Designing a minibinder against holo-[acyl-carrier-protein] synthase

The target was holo-[acyl-carrier-protein] synthase from Proteocatella, an enzyme that attaches phosphopantetheine to acyl carrier protein. Its site consisted mainly of beta strands, with nonpolar side chains bordered by charged ones, and took in the N-terminal loop.

Target sequence: MAVFGVGTDIIEIERISDILSRGDRFLDRVLTANEREYLRERGMKHESVASMWCAKEAVAKALGTGIRGFEMKDIEIIHDDLGKPAVLLHSGASETAERLGAGSILLSISHCRQYAVAMCVIEKREGAL

Starting binder, 81 residues: SDYTLTVTMDEDGTVTLTLEEEDKTVTITFSKDGDDFKFKAKINGAEDEVEMYDPDNESAKNMYKALAKAAGESVEKVVNQ

Here is the predicted structure of the unmutated complex.
Amino acid sequence: MAVFGVGTDIIEIERISDILSRGDRFLDRVLTANEREYLRERGMKHESVASMWCAKEAVAKALGTGIRGFEMKDIEIIHDDLGKPAVLLHSGASETAERLGAGSILLSISHCRQYAVAMCVIEKREGAL
Amino acid sequence: SDYTLTVTMDEDGTVTLTLEEEDKTVTITFSKDGDDFKFKAKINGAEDEVEMYDPDNESAKNMYKALAKAAGESVEKVVNQ
Repeated sequence: MAVFGVGTDIIEIERISDILSRGDRFLDRVLTANEREYLRERGMKHESVASMWCAKEAVAKALGTGIRGFEMKDIEIIHDDLGKPAVLLHSGASETAERLGAGSILLSISHCRQYAVAMCVIEKREGAL
Repeated sequence: SDYTLTVTMDEDGTVTLTLEEEDKTVTITFSKDGDDFKFKAKINGAEDEVEMYDPDNESAKNMYKALAKAAGESVEKVVNQ
């Protein structure tokens, strides 16, 4: 497996709790409609919001944030039937990944009471050097 | 903003990923715990480490393999914005 890029991020869950206590502007700016619905159906748990933020940051870092024309909403975190997270790229993020030869995106997310953390590895597209 | 991401592996196979930004340093280490992978994270050299299990152990295993290979190839990546 050839590596295209690697990224990580970590955040205190209480920081997210503080932001959410002040209204929805953060959620409106950062999350897609699907992501908001997913979280809402599960009680809008603060560790889940923090996890999603960290995941987006890790993916952005793995793509190389110095070359982009995209927003955090363009990096969507989705879940399969077993709750396993995966990444869907839209618009400028998708275009950047295609242009640079980025392939599959591996995502790992964890949390404890205090922190959420995410780690992303992007593989080179098959045939890219 | 600019950041540096470094991947290294020590003699016992522990892989370390270090993120350096203007005002933040994050270190994540990946090590085996039996059949599972455990990672610990520190922010800005904080004394408190967060010990966490990856909720998807198969992805953690694949990440470890990829990172170990990258570290063995002496990969260093600097991204400027």

All structures and effects on binding described here were computed, not measured. Each variant was compared with the parent sequence, meaning the best design up to that point, and its swaps were kept only where stated. Residues belong to the binder unless marked as the target's.

L19->Y + E21->M + K77->M was predicted to bind worse. On strand 2, L19 had touched target T8 and K61, and E21 had formed a salt bridge with that lysine, while loop residue K77 had hydrogen-bonded to the backbone of target F4. Methionine could replace neither polar interaction, but the variant gave no reliable model to confirm a cause.

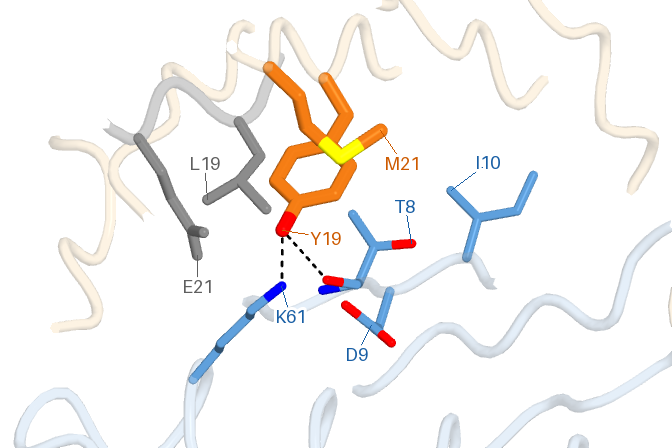
L19->Y and E21->M near target T8, D9, I10 and K61, with old side chains gray, new ones orange and target residues blue. Each close-up shows one of several predicted models, with close polar atoms joined by dashes; the description keeps to bonds found in a majority of the models.

K69->L + N80->T ranked level with the parent sequence. Leucine on the helix rested against target M1, which lysine had only grazed, and loop position 80 made no lasting contact either way.

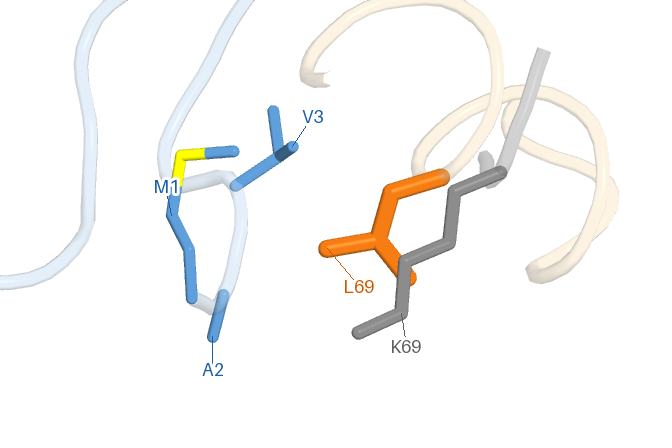
K69->L beside target M1, A2 and V3.

Y3->L + L17->F + K77->Y ranked lower. Y3 and K77 had hydrogen-bonded to the target backbone, and L17 on strand 2 had lain against target T8 and M119. Lost bonds or crowding by phenylalanine were plausible causes, though the variant could not be placed with confidence.

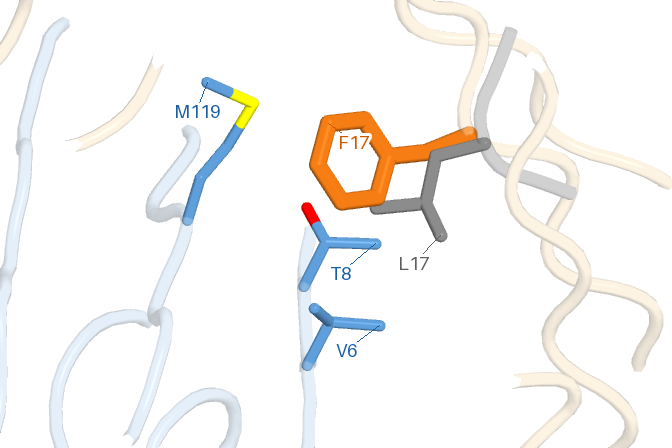
L17->F near target V6, T8 and M119.

E21->D + Y53->I + K77->R was inferior by the score. Both charges were preserved, and loop residue Y53 had only brushed target S110, yet no dependable complex emerged. The old contacts offered no clear explanation.

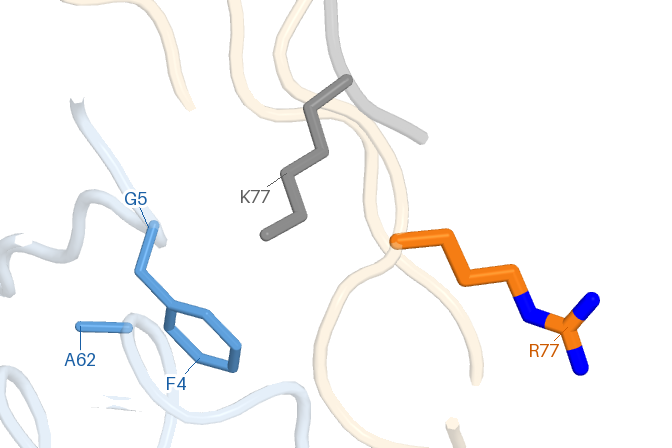
K77->R, overlaid on the parent's pose, near target F4, G5 and A62.

Y3->S + V26->W + A66->F was predicted to diminish binding. It removed a ring from target K61 and put large rings where V26 on strand 3 had met target I10 and A66 on the helix had met target M1. These may have been too bulky, but the modelled placement was uncertain.

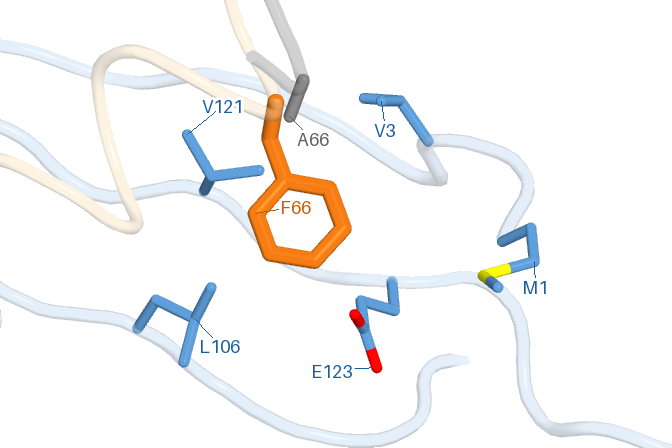
A66->F among target M1, V3, L106, V121 and E123.

D54->H + K69->Q was predicted to boost binding and became the parent sequence. Histidine kept the loop's hydrogen bond to target S108. Glutamine, whose amide suits exposed peptide groups, bonded to the backbone of target M1 and touched target V3. That was the clearer structural gain, although neither swap was tested alone.

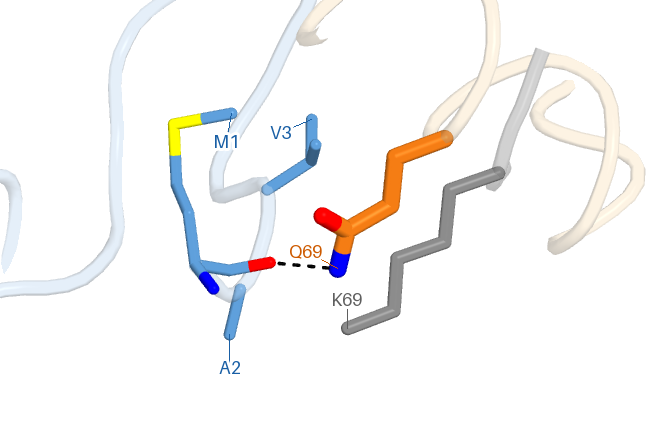
K69->Q beside target M1, A2 and V3.

A41->K + K77->L ranked far lower. A41 on strand 4 had lain just within reach of target I10, and K77 against target G64. Without a trustworthy model, one possible reading was that a long, charged side chain did not fit beside a nonpolar patch.

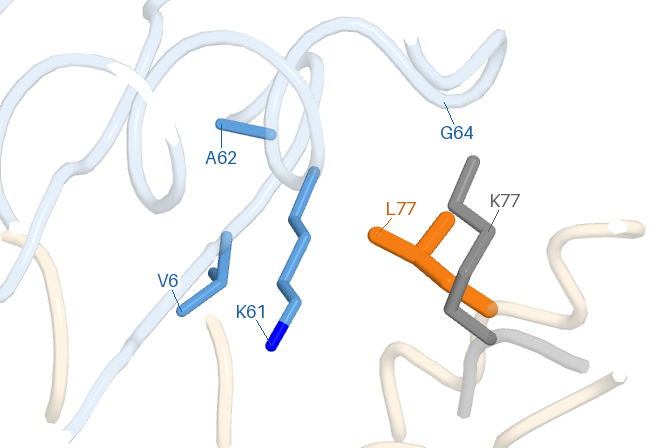
K77->L near target V6, K61, A62 and G64.

F39->E + M52->P + S59->G was predicted to bind far worse. F39 on strand 4 had touched target M119, loop residue M52 had covered target S110, H111 and V117, and S59 had grazed target K84. No convincing complex formed. A buried charge, a constrained loop or a helix loosened by glycine could each have contributed.

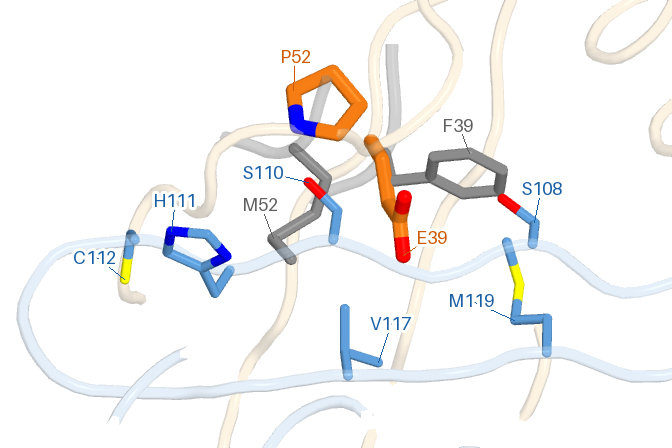
M52->P and F39->E, overlaid on the parent's pose, near target S110, H111, V117 and M119.

Y3->H + M52->L + A66->V left predicted binding about unchanged. Histidine stayed on target K61 without the hydrogen bond, leucine exchanged target S110 for C112, and valine added target M1 and L106 to alanine's contact with target V121. Gains and losses may have cancelled.

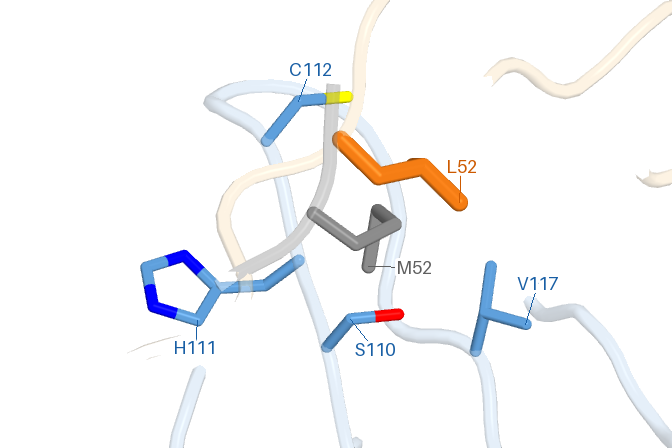
M52->L near target S110, H111, C112 and V117.

V26->L + N62->K + A66->L was superior by the score and was carried forward. L26 reached beyond target I10 to T8 and V117. On the helix, where N62 had scarcely met target L106, K62 lay along target M1 and L106 and formed a salt bridge with target E123. L66 extended from target V121 to M1, V3 and E123. Leucine apparently filled spaces that the earlier aromatic rings may have overfilled, though the new charge pair could share the credit.

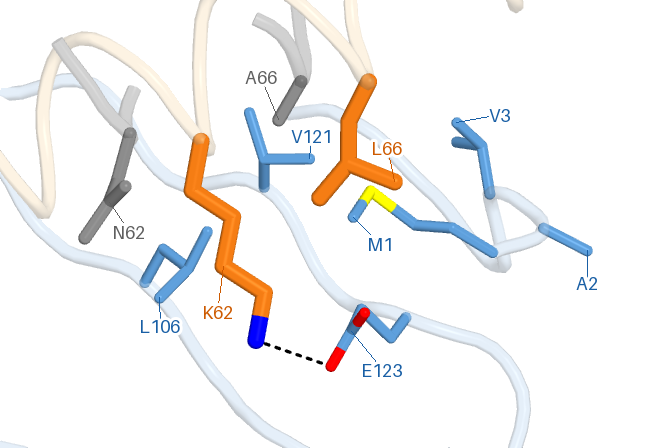
A66->L and N62->K among target M1, V3, L106, V121 and E123.

E21->S + F30->I + Q81->I ranked about the same. Serine gave up the salt bridge to target K61 but also removed a negative charge near target D9, perhaps an even trade. Isoleucine on strand 3 kept phenylalanine's contact with target M119, and the terminal residue lost only a faint contact.

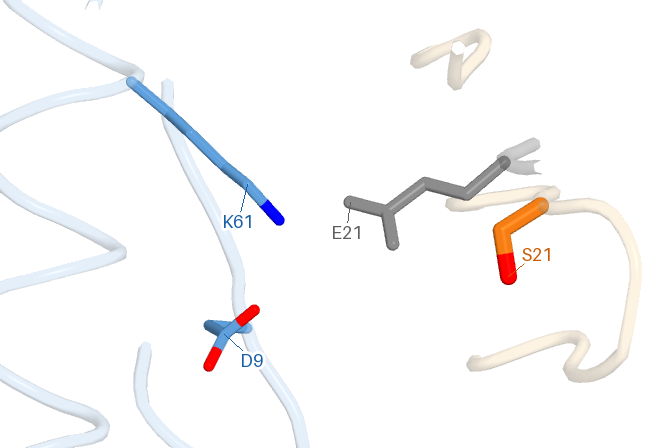
E21->S near target D9 and K61.

V50->I + S74->G + K77->I made no clear difference to the ranking. Among these loop positions, I50 added target Y115 to valine's contact with target C112, while 74 stayed out of contact and 77 remained marginal.

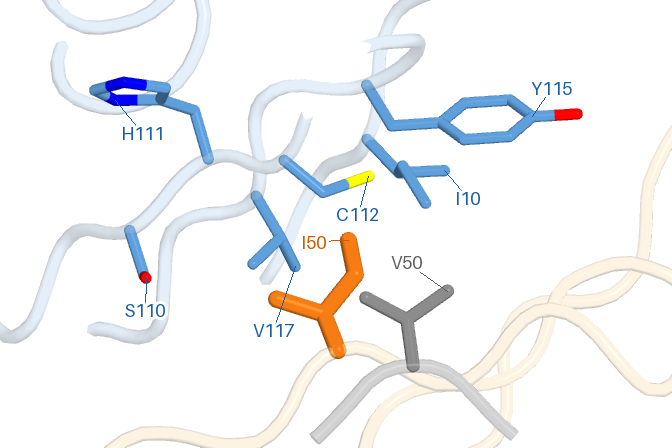
V50->I near target I10, C112, Y115 and V117.

E21->A + L66->T was predicted to diminish binding greatly. Alanine lost the salt bridge to target K61, and threonine kept only target V121 from leucine's broad footprint. Since losing that bridge had been tolerated with serine, the smaller, more polar residue at 66 was the likelier cause.

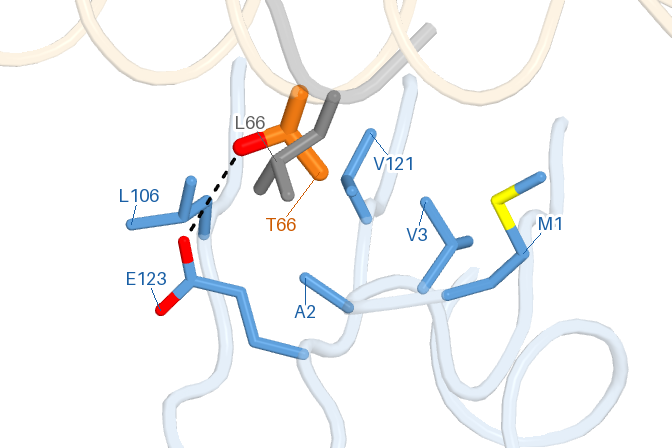
L66->T among target M1, V3, V121 and E123.

Y53->K + P55->L + L67->M ranked higher and became the parent sequence. Two loop positions that had offered little now engaged target S108, K53 through a backbone hydrogen bond and L55 through close contact. Removing proline may have let the loop settle against the target strand. On the helix, M67 retained target V6 and V121 and added target M119, as suited a longer, flexible nonpolar chain.

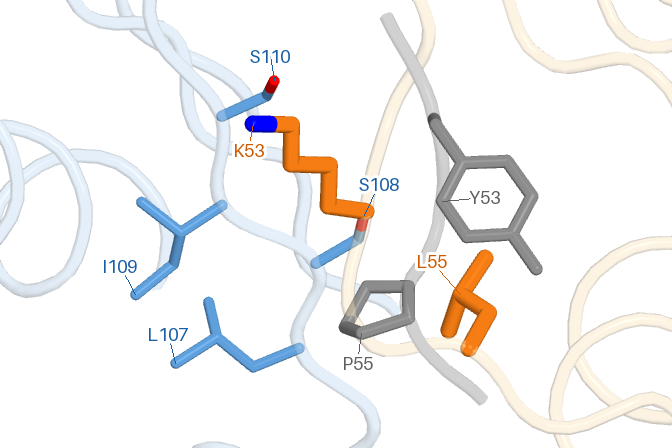
Y53->K and P55->L along target L107, S108, I109 and S110.

L26->V + L66->A + M67->L, a return to three starting residues, was predicted to bind worse. V26 held only target I10 and A66 only target M1, whereas L67 kept methionine's partners. This pointed to reduced coverage at 26 and 66, although the backbone bond from K53 also disappeared.

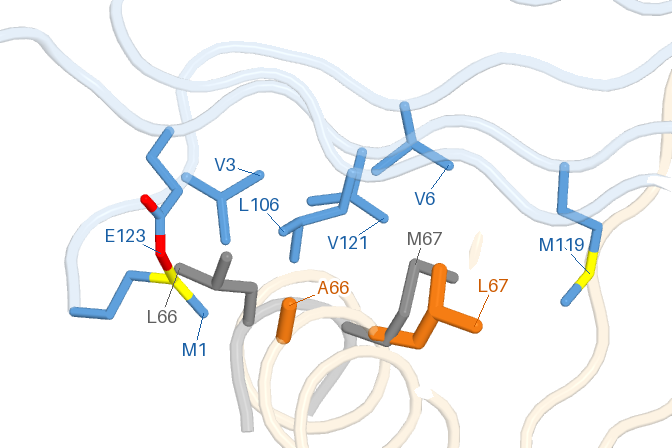
L66->A and M67->L near target M1, V3, V6, M119 and V121.

M63->R + L66->M + E73->Y was far inferior by the score. Of these helix residues, M63 had nestled among target L106, L107, M119 and V121, L66 had covered the target's N-terminus, and E73 had skimmed target V3. Arginine in such nonpolar surroundings was the main suspect, but the variant's placement was unreliable.

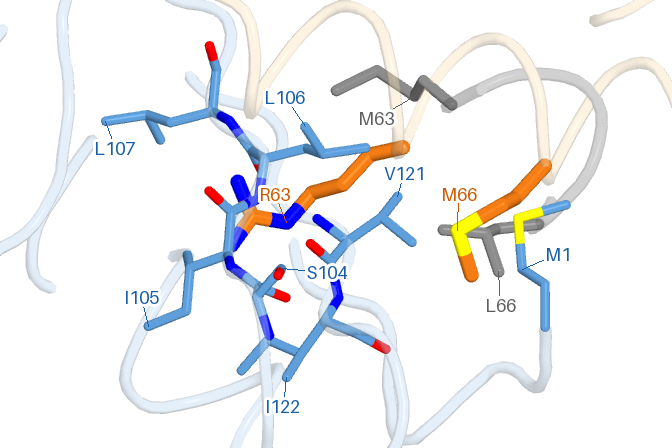
M63->R and L66->M, overlaid on the parent's pose, near target M1, L106, L107 and V121.

V50->I + K77->E was predicted to bind about equally well. I50 kept target C112 and traded target S110 and H111 for V117. E77 met target G64, where lysine had made only glancing contacts nearby, and the tolerated reversal suggested that charge mattered little there.

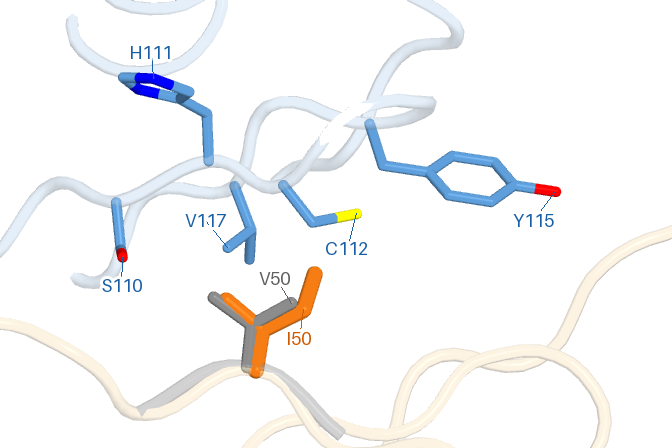
V50->I near target S110, H111, C112 and V117.

L5->I + L17->M was predicted to bind better, and both swaps were kept. On strand 1, isoleucine added target G7 and K61 to leucine's contact with target V6. Methionine on strand 2 stayed on target T8 and shifted from target M119 to V6. With size and polarity little altered, a better match of shape was the probable reason.

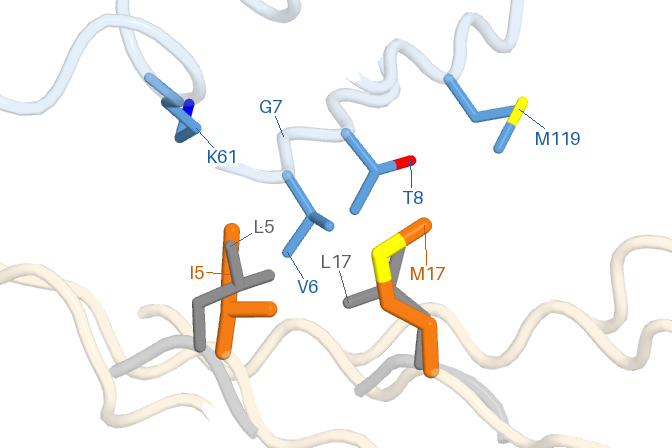
L17->M and L5->I near target V6, G7, T8, K61 and M119.

L55->M + S59->T ranked lower. Loop position 55 moved from target K84 to S108, while threonine on the helix preserved serine's hydrogen bond to target K84. Leucine had also lain on target S108 in an improved variant, so that shift was a weak explanation, and contacts lost by K24, M52 and L66 may have mattered.

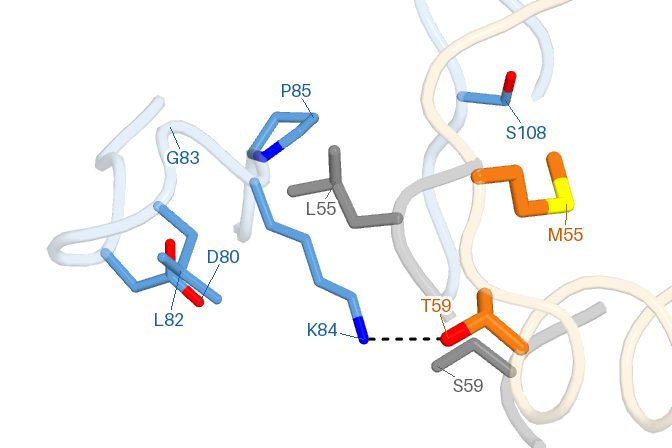
L55->M and S59->T near target K84, P85 and S108.

The best design was the one completed by L5->I + L17->M, and it ranked far higher than the start. It also carried V26->L + Y53->K + D54->H + P55->L + N62->K + A66->L + L67->M + K69->Q, and its interface was predicted with confidence.

Final sequence: SDYTITVTMDEDGTVTMTLEEEDKTLTITFSKDGDDFKFKAKINGAEDEVEMKHLDNESAKKMYKLMAQAAGESVEKVVNQ

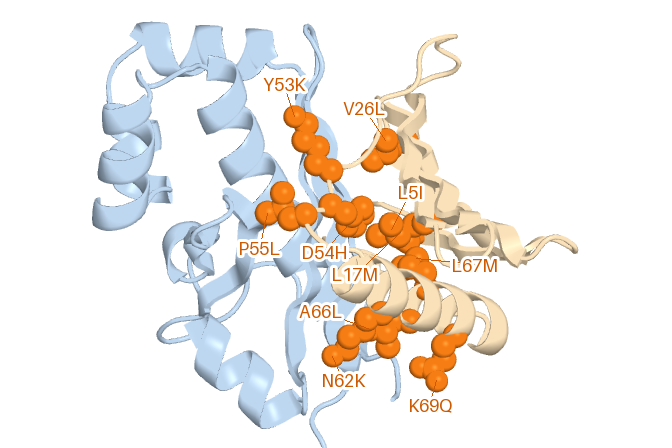
The final complex, with the target pale blue, the binder pale orange and side chains that differ from the start as orange spheres.

The predictions favored broad nonpolar coverage, largely from medium-sized aliphatic side chains. On the strands, I5, M17, L19 and L26 covered the target from V6 to I10. On the helix, M63, L66 and M67 covered target V3, V6, L106, M119 and V121. Loop residue M52 lay across target S108 to S110 and V117, flanked by backbone hydrogen bonds from E51 and K53. Polar partners lined the rim, with Q69 on the target's N-terminal backbone, K62 at target E123, K24 at target D9, and D56 and S59 at target K84. Although swaps always came in groups, the rankings argued against charges at 39, 41 or 63, proline at 52, aromatic rings at 17, 19, 26 or 66, and shrinking the leucines at 26 and especially 66.